A nanobody against a mycobacterial DUF732 protein

The target is a DUF732 domain-containing protein from Mycobacterium sp. GA-1285: MVCAVPAGADNQDQQFFRTLDSLGFVVSDPPLVVSQGHMICDEGLAHGVSWGEIHSQLLQWGYSHESASVIAIAAIETYCPAYQSVADQIAEGI

The starting binder is a nanobody of 114 residues: QVQLQESGGGLVQAGGSLRLSCAASGSISTPSYMGWYRQAPGKQREFVAISYGDIISYAGSVKGRFTISRDNAKNTVYLQMNSLEPEDTAVYYCNVWVGGSSYWGQGTQVTVSA

The two are predicted to dock like this:
Amino acid sequence: MVCAVPAGADNQDQQFFRTLDSLGFVVSDPPLVVSQGHMICDEGLAHGVSWGEIHSQLLQWGYSHESASVIAIAAIETYCPAYQSVADQIAEGI
Amino acid sequence: QVQLQESGGGLVQAGGSLRLSCAASGSISTPSYMGWYRQAPGKQREFVAISYGDIISYAGSVKGRFTISRDNAKNTVYLQMNSLEPEDTAVYYCNVWVGGSSYWGQGTQVTVSA
Repeated sequence: MVCAVPAGADNQDQQFFRTLDSLGFVVSDPPLVVSQGHMICDEGLAHGVSWGEIHSQLLQWGYSHESASVIAIAAIETYCPAYQSVADQIAEGI
Repeated sequence: QVQLQESGGGLVQAGGSLRLSCAASGSISTPSYMGWYRQAPGKQREFVAISYGDIISYAGSVKGRFTISRDNAKNTVYLQMNSLEPEDTAVYYCNVWVGGSSYWGQGTQVTVSA
């Protein structure tokens, strides 16, 4: 008996990938990038973690400075738009 | 401050198995993100496996052979490595995100002989 049906596609995650693709971000490992995108919101910004600390972690995970900014902006816009002011700061270089 | 203690590395023959452990101590929060990365000599650090909430993900090169698991009561993440190949030889690092901060272990050597 086949009893496991995969959960339906997460439309937010598809939007996240479309946003990343539109910004030129090459995704080599989609599930990893999705988890890190959610973590930026759920474990970073929601806990009051500064962009500077989140940026440092993204660099330690292997992102370039530019790629770290792109993934963070895309994650905020997709998963936690309430933090758009942080995304604006990232885009402005503040 | 959180401290990570990795263990379980060593020398094993190809086809063998090892189980790595990484225990987080110090902070009382349950880590939400726990993962494994590895770095072979002369190569960049690469992703191996993560556990984040209900999401579990593996690098393509280890999928089907490695299994990540965690024991939240002990704040410990495990990596069960089966069907090891010489190409799996590397220093394995655990990474956790807890309390809004990221921590890395010191690494444990895994060597797989032909």

The site is mostly helical. It combines the target's hydrophobic Pro31, Leu32, Met39 and Trp61 with its polar Gln36, Gln57 and Gln60 and its acidic Asp42 and Glu43. The nanobody meets this surface with all three CDR loops and with framework residues Tyr37, Phe47 and Trp104. All structures and effects on binding described here are computed, not measured.

Each variant is made from, and compared with, the best design so far, called the incumbent. Numbering runs sequentially along each chain and follows no antibody scheme. Residues belong to the binder unless assigned to the target.

1. Carrying Tyr52Phe and Ser102Ala, the nanobody is predicted to bind more weakly than the starting design. Tyr52 in CDR2 lies against target Ser35, His38, Met39 and Glu43, while Ser102 in CDR3 hydrogen-bonds to target Gln57. Each edit removes a hydroxyl group. Either loss could matter, and the variant has no reliable pose in which to examine them.

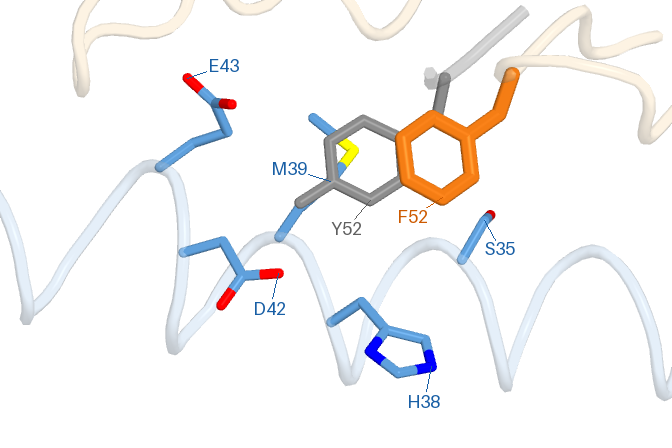
Tyr52Phe beside target Ser35, His38, Met39, Asp42 and Glu43, with the old side chain gray, the new one orange and target residues blue. Dashes in these pictures mark polar contacts in a single prediction; the text counts only contacts that most of the models share.

2. In the variant with Tyr52Trp and Ser57Arg, the modelled association is weaker than in the incumbent. Both CDR2 side chains grow, one over the target helix bearing Met39 and the other where Ser57 rests on target Pro31. Crowding is a possible cause, but the new contacts are uncertain and neither edit can be singled out.

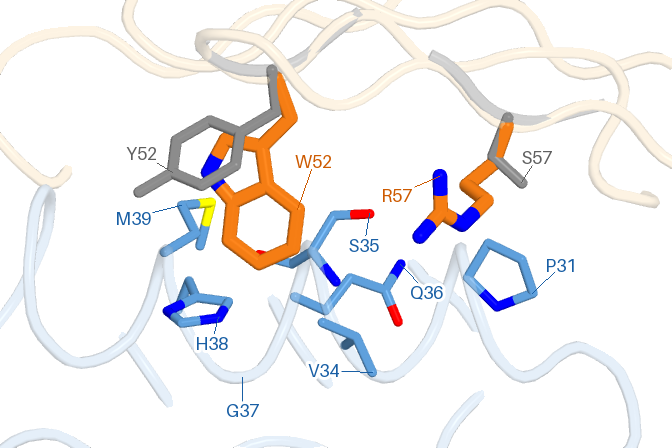
Tyr52Trp and Ser57Arg, laid onto the earlier pose, near target Pro31, Ser35, His38 and Met39.

3. When Ser32Pro and Ser57Gly are introduced, the predicted complex is tighter, and this variant becomes the incumbent. Pro32 in CDR1 still lies against target Glu43 but lacks the hydrogen bond that serine made to it. Gly57 only grazes target Pro31. Both positions lose interactions, so the contacts do not explain the gain. Proline and glycine both alter backbone preferences, which may help a loop settle.

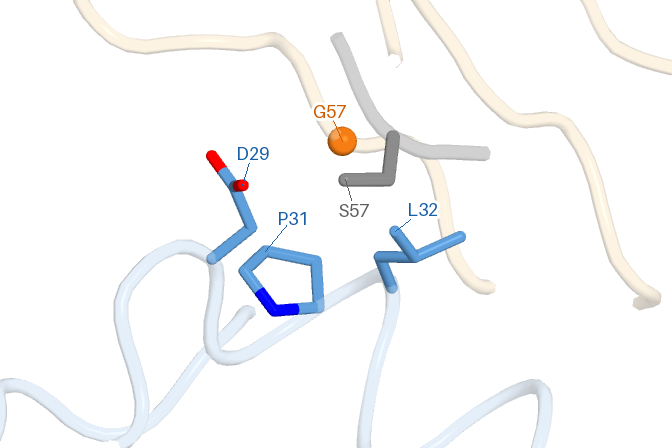
Ser57Gly with target Asp29, Pro31 and Leu32.

4. The computed affinity of the Ile50Leu variant comes out far behind that of the incumbent. Ile50 in CDR2 sits against target Leu32, and with leucine there the nanobody cannot be placed with confidence. The two isomers have the same size and similar hydrophobicity, so the likely issue is shape: leucine branches farther from the backbone, where there may be little room.

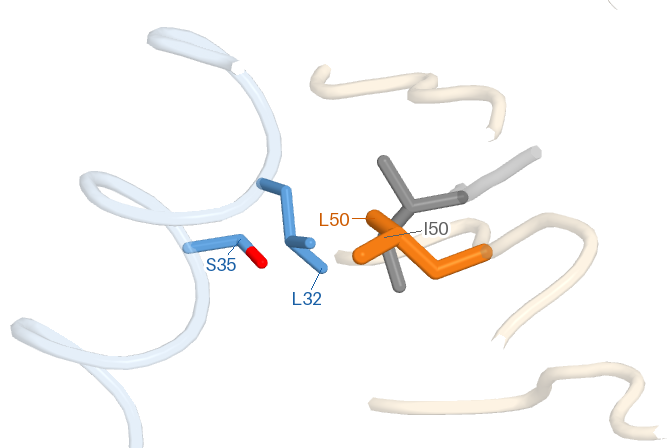
Ile50Leu beside target Leu32 and Ser35.

5. Predicted affinity after Pro32Tyr and Gly100Leu is greatly reduced. In the incumbent, Pro32 contacts target Glu43, and Gly100 in CDR3 just brushes target Glu43 and Val49. The edits bring bulky, largely nonpolar groups near a carboxylate, which may be costly to shield from water. Without a dependable pose, this remains conjecture.

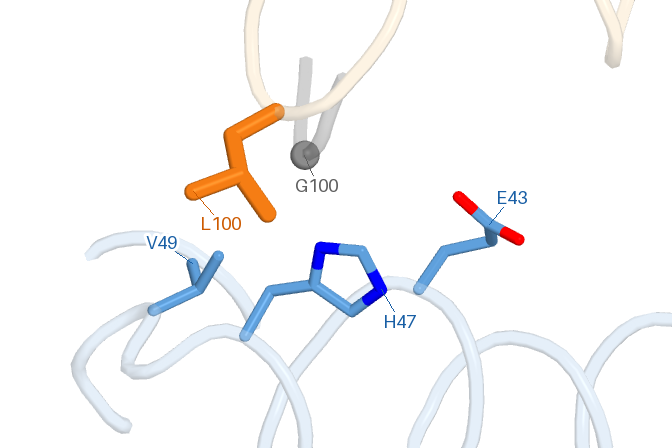
Gly100Leu with target Glu43, His47 and Val49.

6. Carrying Ile56Val and Gly100Asp, the nanobody is expected to bind far more weakly than the incumbent. Ile56 in CDR2 has only marginal contact with target Pro31, and valine shortens it by a carbon. Aspartate at 100 would put a negative charge near target Glu43. Repulsion is a plausible cause, although the variant's placement is unresolved and the valine may contribute.

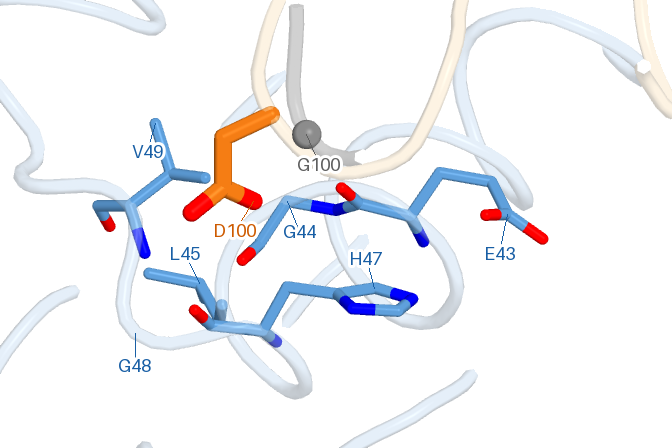
Gly100Asp, superimposed on the earlier pose, near target Glu43, His47, Gly48 and Val49.

7. In the variant with Pro32Ser and Gly100Lys, predicted binding is stronger than in the incumbent. The restored Ser32 regains its hydrogen bond to target Glu43. Lys100 reaches where glycine could not, lying along target His47 and Val49 and hydrogen-bonding to the backbone of that histidine. Lysine suits such a role, having a long aliphatic stem and a donor at its tip. Elsewhere, Tyr52 gains a hydrogen bond to target Glu43, while Trp97 loses its bond to that residue's backbone. The new incumbent differs from the start by Ser57Gly and Gly100Lys.

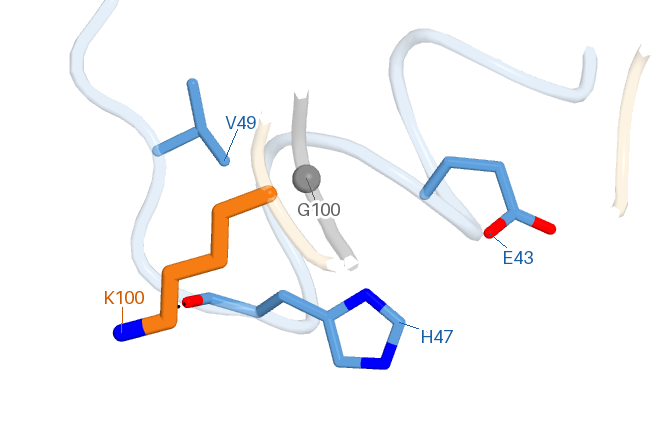
Gly100Lys beside target Glu43, His47 and Val49.

8. When Gly53Arg is introduced, the modelled complex is tighter. Gly53 in CDR2 has no steady contact with the target, whereas arginine extends to target Asp42, rests against it and forms a salt bridge. The gain belongs to this edit alone and probably comes from pairing opposite charges. Arg53 is carried forward.

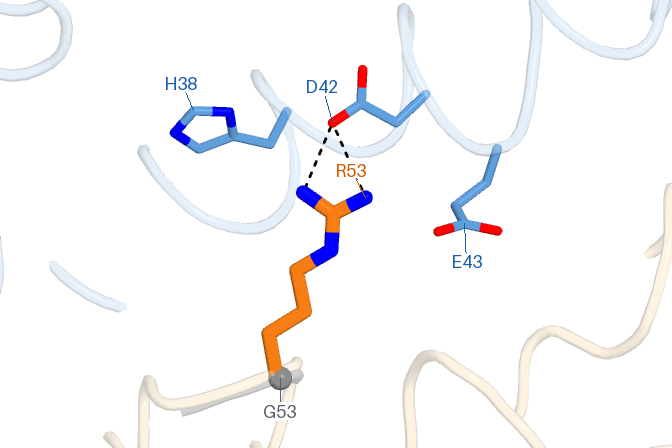
Gly53Arg with target His38, Asp42 and Glu43.

9. The predicted affinity of the variant with Ser32Arg and Asn95His falls far behind that of the incumbent. Ser32 hydrogen-bonds to target Glu43, and Asn95 in CDR3 to target Trp61. The larger replacements may not fit where these short polar side chains do, and no trustworthy pose emerges. Adding a positive charge near the target's acidic residues is evidently not enough in this combination.

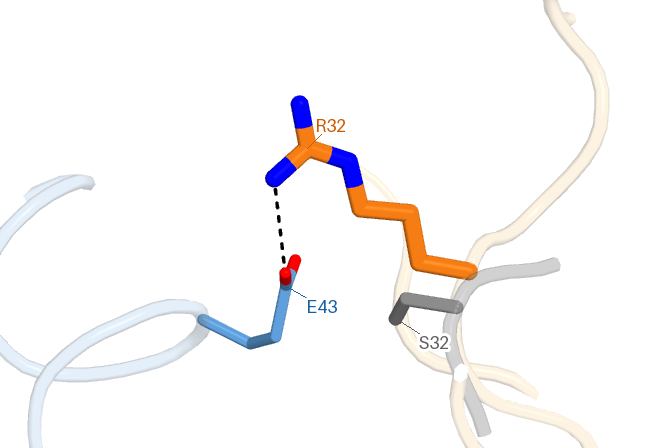
Ser32Arg beside target Glu43.

10. Computed affinity after Tyr52Phe and Ser102Arg is sharply reduced. Phenylalanine cannot make the hydrogen bond that Tyr52 now offers target Glu43, and arginine is much longer than the serine bonded to target Gln57. Polar contacts in both CDR2 and CDR3 may therefore suffer, though the variant's binding geometry is uncertain.

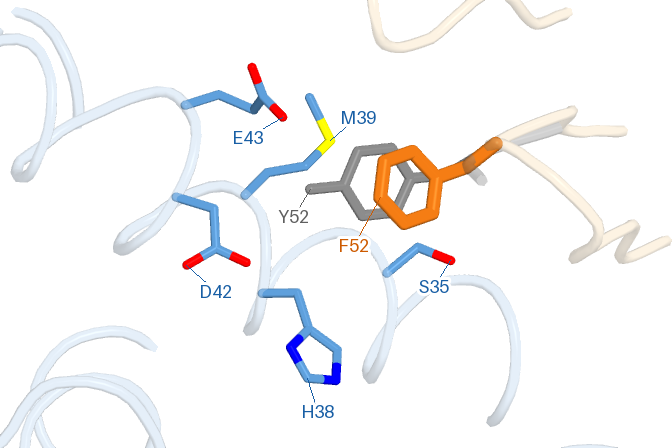
Tyr52Phe, laid onto the earlier pose, with target Ser35, His38, Met39, Asp42 and Glu43.

11. Carrying Tyr33Asp and Tyr58Asn, the nanobody is predicted to be a much weaker binder than the incumbent. Tyr33 in CDR1 presses against target Met39 and Trp61, while Tyr58 in CDR2 scarcely reaches target Asp29. The variant has no well-defined placement. Exchanging an aromatic ring for a short, charged group on a hydrophobic surface seems the likelier cause, but that edit is not tested alone.

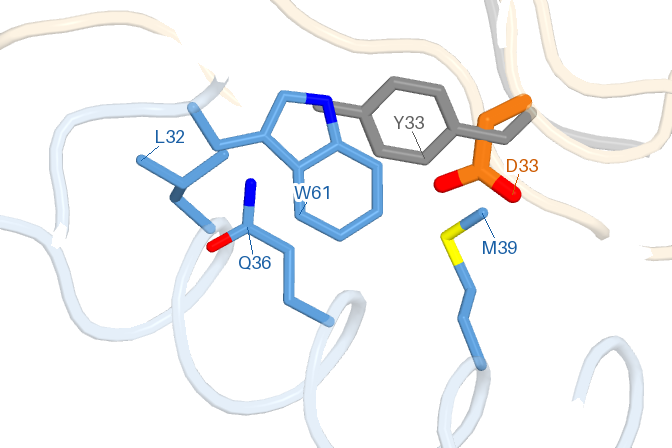
Tyr33Asp, overlaid on the earlier pose, near target Leu32, Gln36, Met39 and Trp61.

12. In the variant with Tyr52Ile and Asn95Met, the modelled association is far weaker than in the incumbent. Nonpolar side chains replace the hydrogen-bonding partners of target Glu43 and Trp61, respectively. The new contacts cannot be read reliably, but the result suggests that added hydrophobicity does not make up for those bonds.

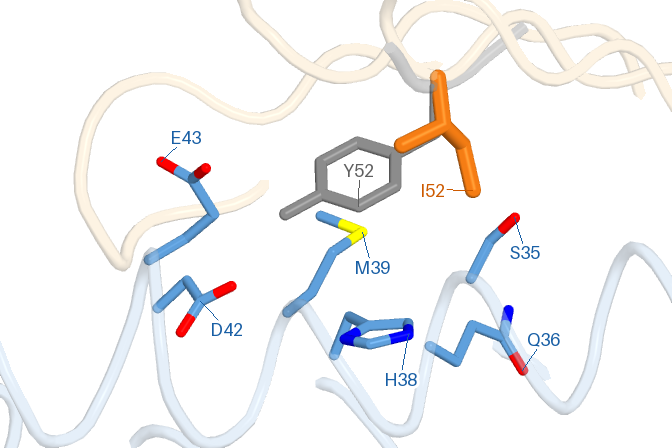
Tyr52Ile, placed on the earlier pose, among target Ser35, His38, Met39, Asp42 and Glu43.

13. When Lys100Gly is introduced, the predicted complex is weaker. Glycine gives up the hydrogen bond to the backbone of target His47 and only skims target Glu43, His47 and Val49. Tyr52 also loses both its hydrogen bond and its packing with target Glu43. This reversal isolates the value of Lys100, which arrived with another edit in variant 7, and suggests that it helps seat CDR2 as well.

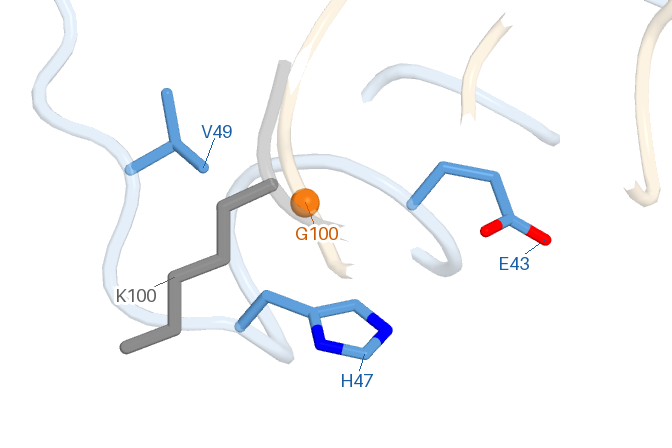
Lys100Gly with target Glu43, His47 and Val49.

14. The computed affinity of the Tyr58Trp variant, set against the incumbent, comes out behind. Old and new rings alike make only glancing contact with target Asp29, so the contacts do not account for the loss. An indirect effect on the shape of CDR2 is possible.

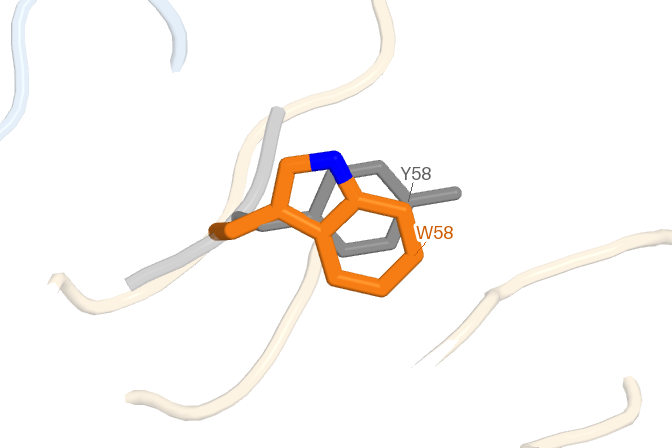
Tyr58Trp, with no target residue close enough to be drawn.

15. Expected affinity after Tyr33Trp and Tyr52Phe is greatly reduced. Both positions stay aromatic, yet the nanobody finds no convincing pose. Tryptophan may be too large for the place Tyr33 occupies against target Met39 and Trp61, and phenylalanine lacks the hydroxyl that bonds to target Glu43. Tyr52Phe also appears in the losing variants 1 and 10, but always with another edit, so its own cost is unknown.

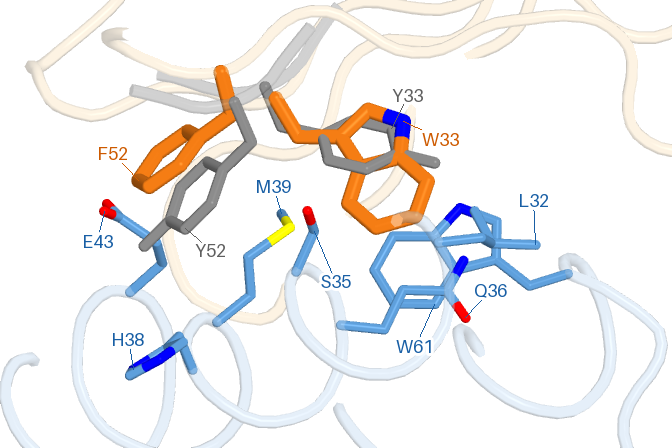
Tyr33Trp and Tyr52Phe, laid onto the earlier pose, with target Gln36, Met39, Glu43 and Trp61.

16. Carrying Lys100Asn and Ser102Ile, the nanobody is predicted to bind far more weakly than the incumbent. Asparagine probably lacks the reach of lysine along target His47 and Val49, and the isoleucine side chain cannot hydrogen-bond to target Gln57 as serine does. Both CDR3 contacts may be compromised, but the pose is too uncertain to confirm it.

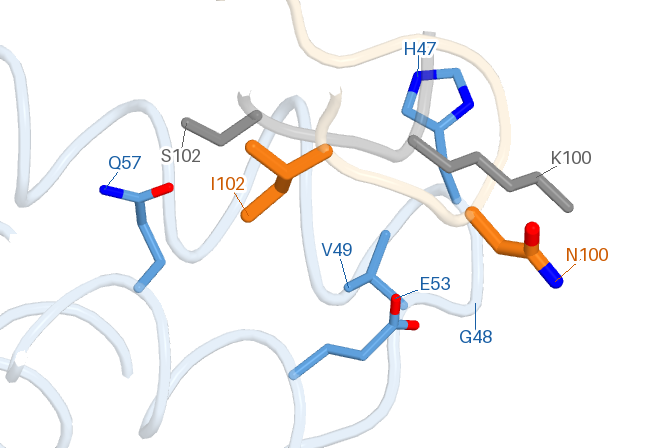
Lys100Asn and Ser102Ile near target His47, Val49, Glu53 and Gln57.

17. In the variant with Ile50Ser and Tyr52Arg, predicted binding is stronger than in the incumbent, and both edits are kept. Arg52 preserves the packing on target Ser35 and Met39 and forms salt bridges with target Asp42 and Glu43. Ser50 retains only a faint contact with target Leu32. Meanwhile, Ser32 gains packing against target Glu43, and Arg53 loses its packing against target Asp42. The charge pairing of Arg52 is the most evident explanation, although the smaller Ser50 could be helpful, neutral or a tolerated cost.

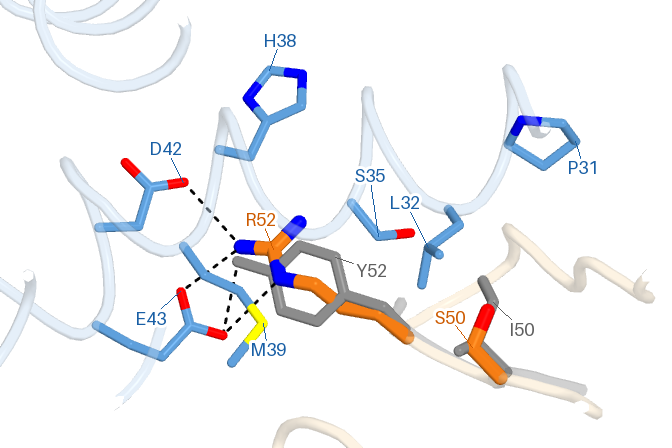
Tyr52Arg and Ile50Ser with target Leu32, Ser35, Met39, Asp42 and Glu43.

The best design overall is variant 17: QVQLQESGGGLVQAGGSLRLSCAASGSISTPSYMGWYRQAPGKQREFVASSRRDIIGYAGSVKGRFTISRDNAKNTVYLQMNSLEPEDTAVYYCNVWVGKSSYWGQGTQVTVSA

It carries Ile50Ser, Tyr52Arg, Gly53Arg, Ser57Gly and Gly100Lys. Its interface is modelled with confidence, and its predicted binding is far better than that of the starting design.

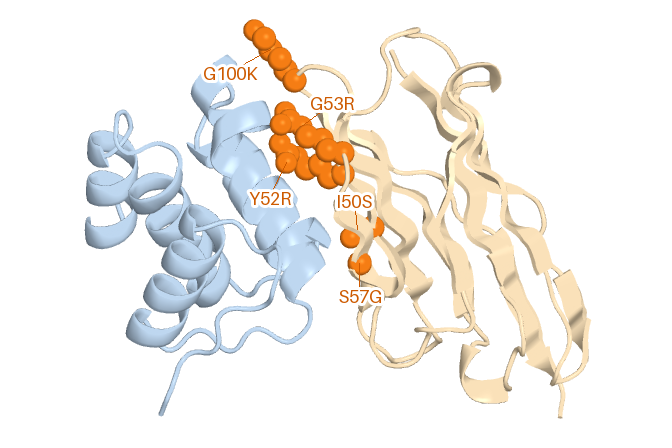
The whole final complex, with the target pale blue, the binder pale orange and the side chains that differ from the start as orange spheres.

Against this target, the predictions favor long, positively charged side chains in particular places. Arginine at 52 spans target Met39 and pairs with target Asp42 and Glu43, while lysine at 100 engages target His47 and Val49. Arginine at 53 helps when introduced, although it is not among the main contacts once Arg52 is present. Charge alone is insufficient, since arginine at 32, 57 or 102 appears only in losing pairs of edits.

The favored design also keeps its aromatic surface. Tyr33, Tyr37, Trp97 and Trp104 gather around target Trp61, with Tyr33 and Trp97 also covering target Met39. Phe47 meets target Asp29 and Leu32, and Ile55 meets target Pro31. Of these binder positions only 33 is varied, so the case for the others rests on their modelled contacts. Short polar side chains complete the interface, with Ser32, Asn95 and Ser102 hydrogen-bonding to target Glu43, Trp61 and Gln57, respectively.

Single edits argue against leucine at 50, tryptophan at 58 and a return to glycine at 100. With less certainty, because the edits come in pairs, the predictions also disfavor aspartate at 33 or 100, largely nonpolar replacements at 52, and bulky side chains at 32, 95 and 102.